Scientist: The binder covers a helix and the adjoining loop of a DUF2284 domain-containing protein from the DPANN group, a surface mixing charged side chains with leucines.

The target is: MILKICPEILEYSKEVQKLCCKKYPQHPKGCPNYAKKEGCPPQPLINEVLDFKQPIYLIYTEFKIGNFARGIKKAHPEWTEKQCYNLRYWQPKARKIQRREEGKAELLFNLTKIIKSPEANGINIDSLFKKLNMPLEWPPRKITRLVSIGGYAI

The starting minibinder is: DEELIDQLARFLEDANDDERAFLRFIARIHQILASGRNVERRARRAYRRFRRAVPGMDPVREYERLLPERSPVVEAVLRQLRRLQ

The two are predicted to dock like this:
């Protein structure tokens, strides 16, 4: 899905970037790719990368994680719910769908920049979806959303 | 229309820099032809930008390779590309 949004609904801060570093409990000091991989924190804040005087696009995929996990449970009846929801199994498929949507947005709107990990650029994704009346599930049970922000580089 | 954009987006997933510049140019030509407004001027401007970015690529040959099935849209794009060369 591709949705034109007003930049005013984007809540962003350096504090959100720090939370991105703490989202991996198996990495107590943050993401193992911190400052080593494109799109990983620390990144410039979104207002330092995209021209807010030009259109901003929300690019997202709704992945039916509940249906996917039930499919895994059928194939592995002895597995726990946690194992069936493990991101290792569903995330590659969901990311492929999201990459397609990013490509469509780029071609349709002649975008010059796509922010593929918006939280690394300080964007509060939960706040964004609440303002759009599309609240996220915590934890994800029925659906999860993969999100990118597209626009035009400064 | 949307099927063609989806096909072009599939090619973007594994595209190198030259192929990406080509696909952006082709998507621009599709939009220019669909609009019907100032087609020759806008197409020429897009072509000059593409030629600067990828001077060694033949856009007619590359387009035919990626979209071998002939439709009225594909034929219109090919005609425009030949006019630009």
């Amino acid at each position: 899905m591709i949705l034109k949004i007003c930049p005013e609904i984007l809540e962003y801060s350096k504090e959100v970037q720090k939370l991105c570093c703490k989202k991996y409990p198996q990495h107590p000091k943050g993401c193992p790719n911190y400052a080593k991989k494109e799109g990983c924190p620390p990144q410039p804040l979104i207002n330092e990368v995209l021209d807010f005087k030009q259109p901003i696009y929300l690019i997202y995929t709704e992945f039916k994680i509940g249906n996917f996990a039930r499919g895994i449970k059928k194939a592995h009846p002895e597995w726990t719910e946690k194992q069936c929801y493990n991101l290792r199994y569903w995330q590659p498929k969901a990311r492929k769908i999201q990459r397609r949507e990013e490509g469509k947005a780029e071609l349709l709107f002649n975008l010059t920049k796509i922010i593929k990990s918006p939280e690394a650029n300080g964007i509060n994704i939960d706040s964004l979806f609440k303002k759009l009346n599309m609240p996220l599930e915590w934890p994800p049970r029925k659906i999860t959303r993969l999100v990118s922000i597209g626009g035009y580089a400064i | 229309d949307e099927e063609l954009i989806d096909q072009l987006a599939r090619f973007l997933e594994d595209a190198n820099d030259d192929e990406r510049a080509f696909l952006r140019f082709i998507a621009r030509i599709h939009q220019i032809l669909a609009s019907g407004r100032n087609v020759e001027r806008r197409a020429r401007r897009a072509y000059r930008r593409f030629r600067r970015a990828v001077p060694g690529m033949d856009p007619v040959r590359e387009y035919e390779r990626l979209l071998p099935e002939r439709s009225p849209v594909v034929e219109a794009v090919l005609r425009q590309l030949r006019r630009l060369q």

How do they meet?

Colleague: The binder's first two helices lie against the target from Arg100 to Leu111. All structures and binding effects here, however plausible, are computed rather than measured.

Scientist: The first round mutates the binder with Leu8Val/Glu13Arg. Leu8 grazes target Leu107, and Glu13 forms a salt bridge with target Arg100. What happens?

Colleague: Computed binding drops sharply, and no reliable pose emerges. Arginine may repel target Arg100, though either mutation could be responsible.

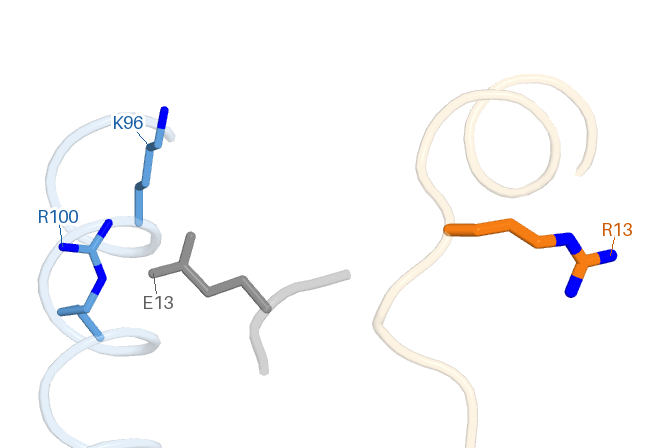
Glu13Arg overlaid on the earlier pose near target Lys96 and Arg100, with the old side chain gray, the new orange and target residues blue. Throughout, dashed lines are the polar contacts of just the one model drawn; the text counts only contacts that most of the models share.

Scientist: And Arg24His? In helix 2, Arg24 pairs with target Glu106 and hydrogen-bonds to Asn110 and the Leu111 backbone.

Colleague: It is predicted to improve binding and is kept. Histidine hydrogen-bonds to target Glu106 and Asn110 while resting against both and Leu107. Its compact ring probably fits more snugly.

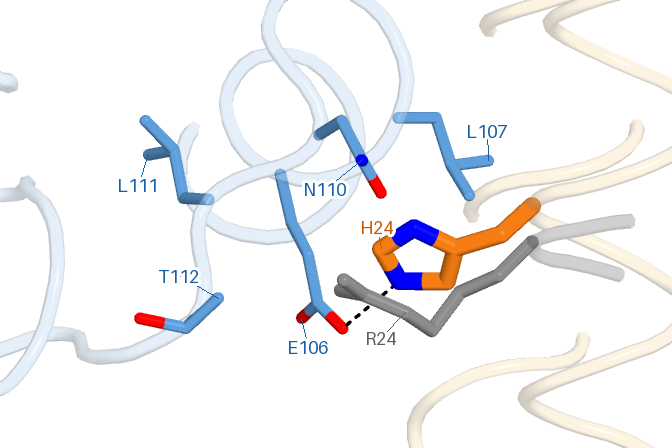
Arg24His with target Glu106, Leu107, Asn110 and Leu111.

Scientist: What about Ala9Asp/Arg10Gln? In helix 1, Ala9 sits against target Gly103 and Lys104, and Arg10 against the similarly charged Arg100.

Colleague: Computed binding goes far down, leaving no dependable pose. I suspect aspartate is hard to bury against the target helix.

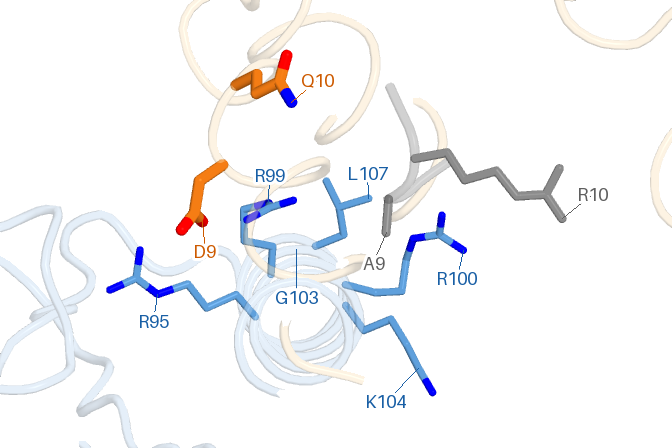
Ala9Asp/Arg10Gln overlaid on the earlier pose near target Arg100, Gly103 and Lys104.

Scientist: Arg20Ile/Gln31Leu? Arg20 makes a salt bridge to target Glu106, and Gln31 hydrogen-bonds to the target's Leu108 backbone.

Colleague: The pair is predicted to impair binding severely, and the binder's placement becomes uncertain. Hydrocarbon side chains can make neither polar contact, but which loss matters more is unclear.

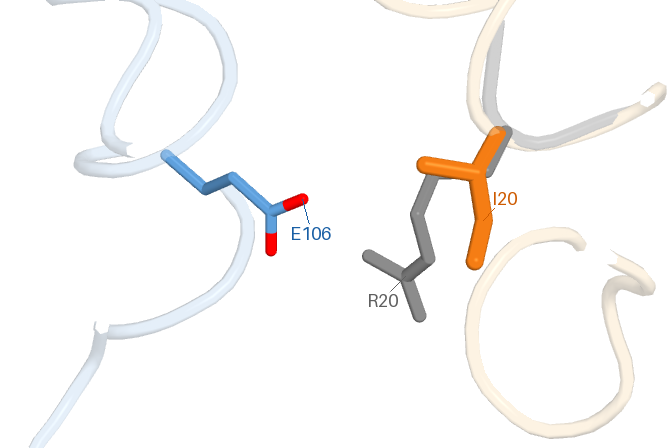
Arg20Ile overlaid on the earlier pose beside target Glu106.

Scientist: Next is His24Lys/Gln80Arg. His24 touches target Glu106, Leu107 and Asn110, while Gln80, in helix 5, has no lasting contact.

Colleague: Computed binding holds about level, so neither is adopted. Lys24 reaches target Glu106 and the Leu111 backbone, its salt bridge perhaps offsetting lost ring packing. Arg80 gains no contact.

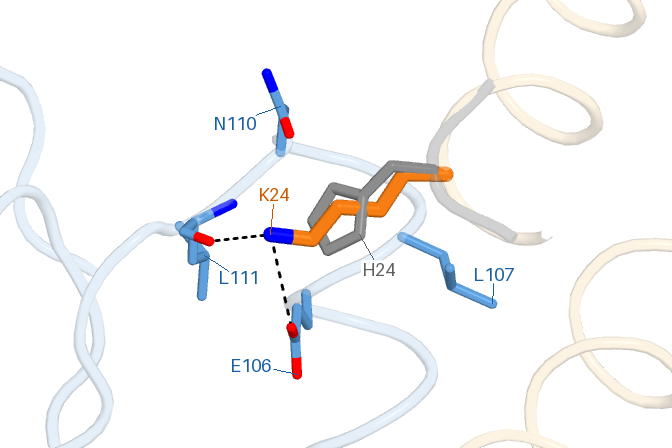
His24Lys with target Glu106, Leu107, Asn110 and Leu111.

Scientist: How about Arg49Ala/Ala53Gln, in helix 3, where neither residue consistently meets the target?

Colleague: Computed binding goes up, and both join His24 in the best design so far. The new residues also stay off the interface, so contacts don't explain the gain.

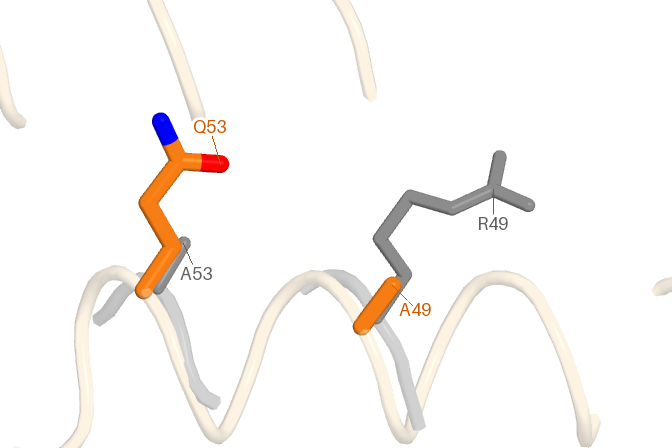
Arg49Ala/Ala53Gln, with no target residue close enough to draw.

Scientist: What does Ala9Asp do alone, where alanine meets target Gly103 and Lys104?

Colleague: It is predicted to impair binding greatly, again without a reliable pose, so this mutation suffices. Glycine lets a neighboring helix come very close, probably leaving little room for a carboxylate and its water.

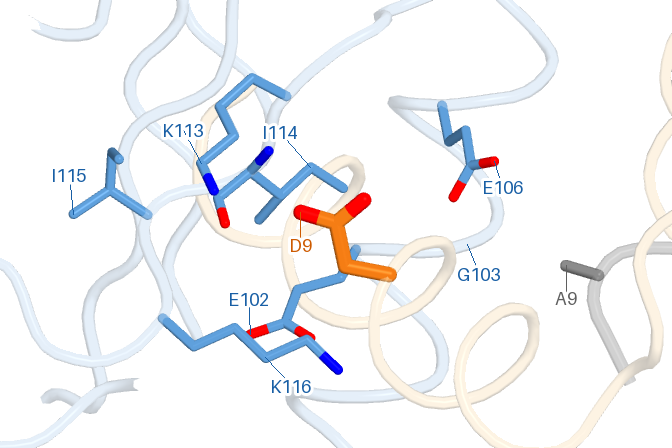
Ala9Asp overlaid on the earlier pose, with target residues including Glu102, Gly103 and Glu106.

Scientist: And Ala9Leu/Ala27Gly, changing that same alanine and another that rests on target Leu107?

Colleague: Computed binding falls steeply, with no convincing pose. Leucine may crowd the interface, while glycine removes a packing methyl and may loosen helix 2.

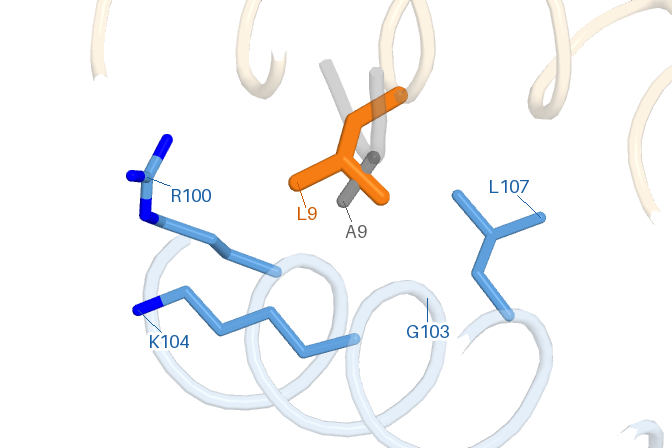
Ala9Leu with target Arg100, Gly103, Lys104 and Leu107.

Scientist: Glu13Met? In the best design so far, Glu13 only brushes target Arg99.

Colleague: Computed binding goes down. Methionine lies against Arg99, but binder His24 loses its packing with target Asn110. A negative charge may suit this arginine-rich patch better.

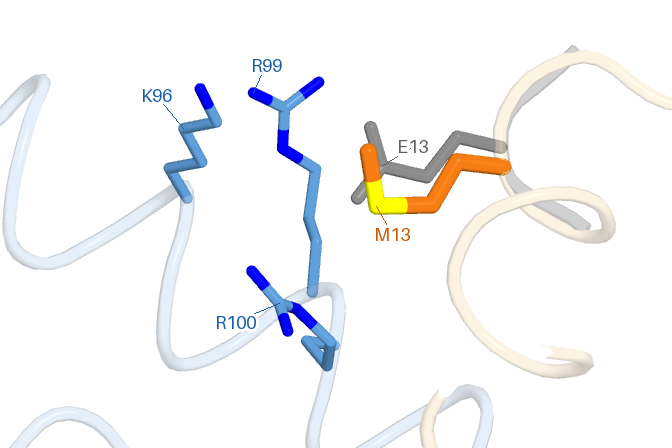
Glu13Met with target Lys96, Arg99 and Arg100.

Scientist: What of Arg10Gly/Asp17Pro? Arg10 leans on target Arg100, and Asp17, in helix 2, has no regular partner on the target.

Colleague: Predicted binding is essentially unchanged, so the pair is dropped. Gly10 hardly reaches Arg100, and Pro17 adds no contact. Reduced repulsion might be balanced by lost packing or helix stability.

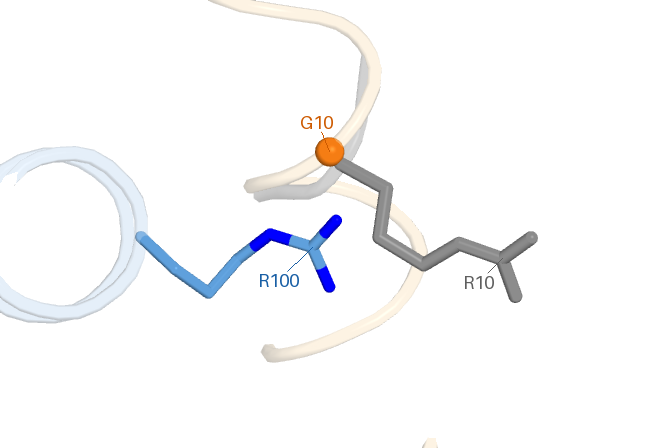
Arg10Gly beside target Arg100.

Scientist: Then Glu13Gln/His24Ser? Glu13 skims target Arg99, while His24 hydrogen-bonds to target Glu106 and Asn110.

Colleague: This is predicted to impair binding badly. No trustworthy pose remains. Serine is probably too small to replace the ring, and losing the binder's negative charge may add to the cost.

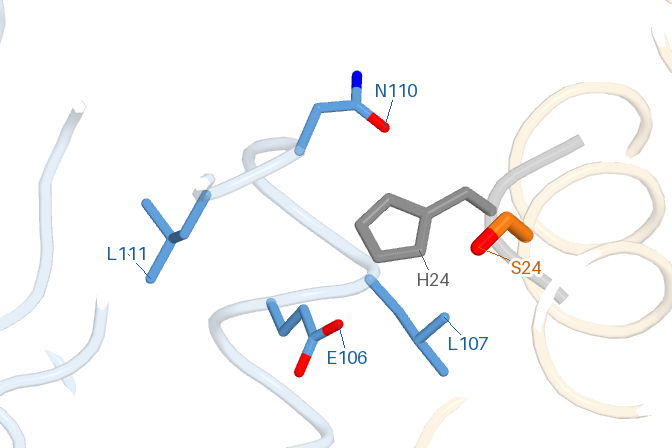
His24Ser with target Glu106, Leu107, Asn110 and Leu111.

Scientist: Arg10Gly/Ala34Gln again replaces the arginine beside target Arg100, along with a helix 2 alanine lacking stable target contact. The result?

Colleague: Computed binding rises, and both carry forward. Gly10 just grazes Arg100, and Gln34 gains no contact. Less repulsion may help, but Arg10Gly brings no gain alongside Asp17Pro, so neither mutation can take sole credit.

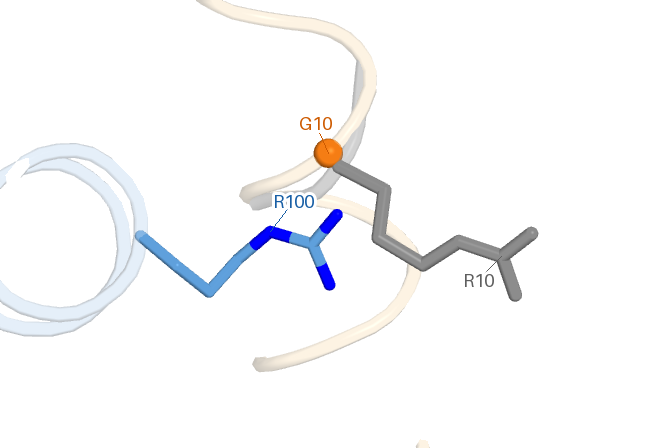
Arg10Gly next to target Arg100.

Scientist: And Glu13Asp, with Glu13 now forming a salt bridge to target Arg99?

Colleague: Computed binding scarcely moves, and glutamate stays. Aspartate makes the same bridge, suggesting that charge matters more than length here.

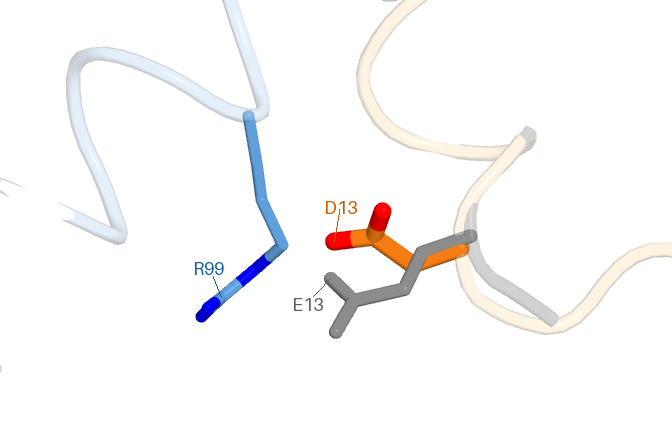
Glu13Asp beside target Arg99.

Scientist: Leu8Val/Ala9Ile? Leu8 lightly touches target Leu107, and Ala9 still nestles against Gly103 and Lys104.

Colleague: Computed binding goes down a long way. Val8 keeps its faint contact and Ile9 additionally reaches target Arg100, but binder Asp6 stops packing against Lys104. The branched isoleucine may wedge the helices apart, though valine could contribute.

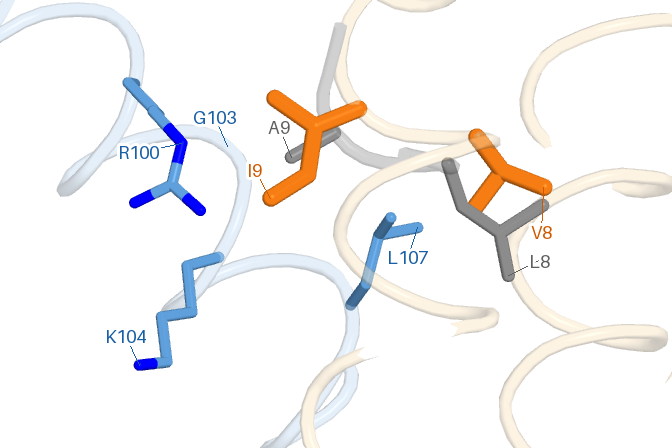
Leu8Val/Ala9Ile with target Arg100, Gly103, Lys104 and Leu107.

Scientist: What about Gly10Ser/His24Phe? Gly10 is just within reach of target Arg100, and His24 sits among Glu106, Leu107 and Asn110.

Colleague: Together they are predicted to impair binding heavily, with no settled pose. Phenylalanine offers a ring without histidine's hydrogen bonds, a likely cause, although serine's effect isn't isolated.

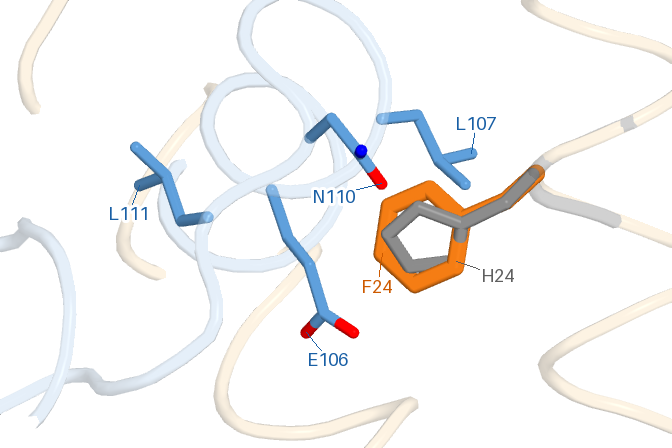
His24Phe overlaid on the earlier pose near target Glu106, Leu107, Asn110 and Leu111.

Scientist: Leu12Val shortens a helix 1 side chain lying against target Gly103, Glu106 and Leu107. How does it fare?

Colleague: Predicted binding is about the same, so leucine remains. Valine retains Gly103 and Leu107, which may be enough. Binder Asp6 trades its salt bridge to target Arg100 for a backbone hydrogen bond, and binder Glu13 gains packing against Arg99.

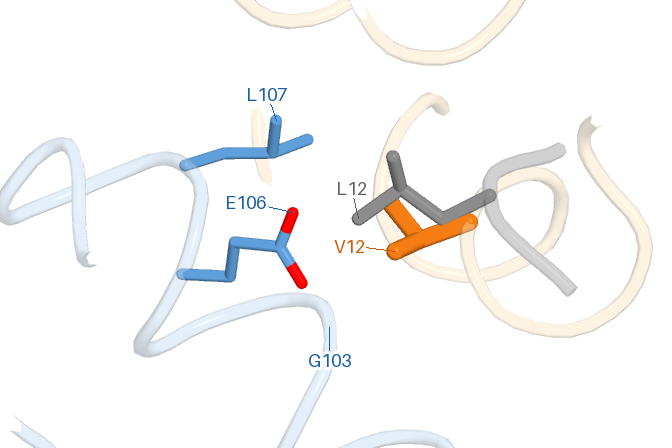
Leu12Val with target Gly103, Glu106 and Leu107.

Scientist: And Glu2Met/Phe11Ile, at two helix 1 positions without persistent target contacts?

Colleague: The pair is predicted to improve binding and is kept. Met2 now rests on target Leu108, while Ile11 stays off the interface. Covering more of that leucine plausibly helps, but the two effects can't be separated.

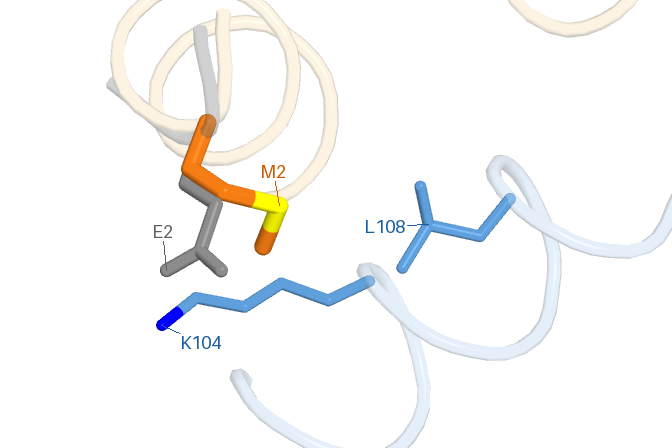
Glu2Met with target Lys104 and Leu108.

Scientist: Asn38Asp changes a binder loop residue with no sustained target contact. Any effect?

Colleague: Computed binding stays much the same, and it isn't adopted. Aspartate likewise finds no partner on the target.

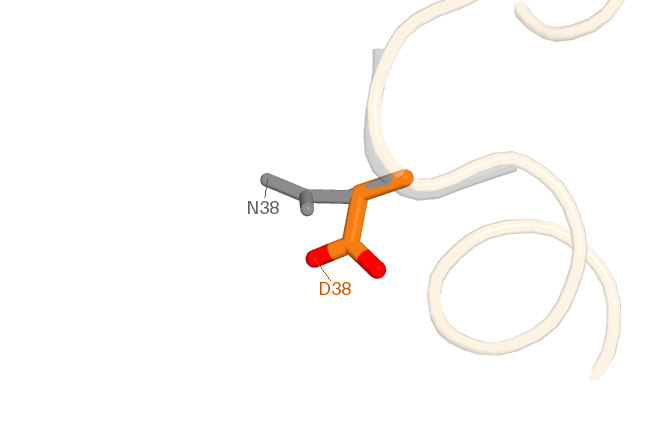
Asn38Asp, with no target residue near enough to show.

Scientist: Which design comes out best overall?

Colleague: The one carrying Glu2Met/Arg10Gly/Phe11Ile/Arg24His/Ala34Gln/Arg49Ala/Ala53Gln. Its predicted binding is far better than the starting design's, and its interface is modelled with confidence.

Its sequence is: DMELIDQLAGILEDANDDERAFLHFIARIHQILQSGRNVERRARRAYRAFRRQVPGMDPVREYERLLPERSPVVEAVLRQLRRLQ

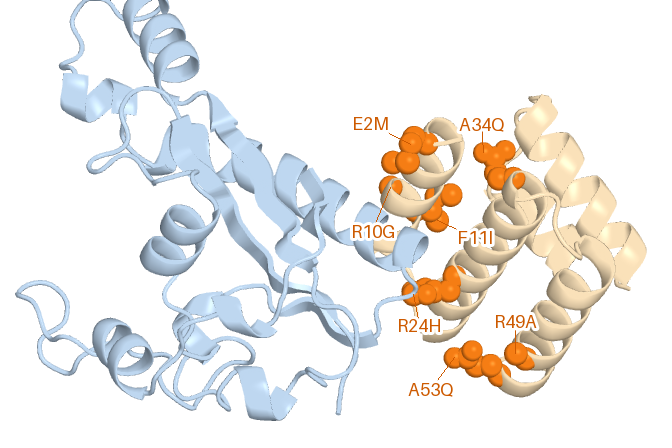
The final complex, with the target pale blue, the binder pale orange and side chains that differ from the start as orange spheres.

Scientist: So what does this target want from a binder?

Colleague: The predictions favor a close nonpolar fit flanked by complementary charges. Binder Ala9 and Leu12 cover target Gly103, with valine tolerated at position 12. Binder Leu12 and Ala27 meet target Leu107, while Met2 and Ile5 cover target Leu108.

Around them, binder Asp6 and an acidic residue at position 13 face the target's Arg99, Arg100 and Lys104 patch. Binder Arg20 pairs with target Glu106, and Gln31 hydrogen-bonds to the target backbone. At binder position 24, histidine combines packing with hydrogen bonds, and lysine appears comparable in the one pairing seen.

The predictions argue against aspartate at binder position 9 and methionine at 13. From paired mutations, and so less certainly, they also discourage bulk at 9, positive charge at 13, serine or phenylalanine at 24, and making both 20 and 31 hydrophobic.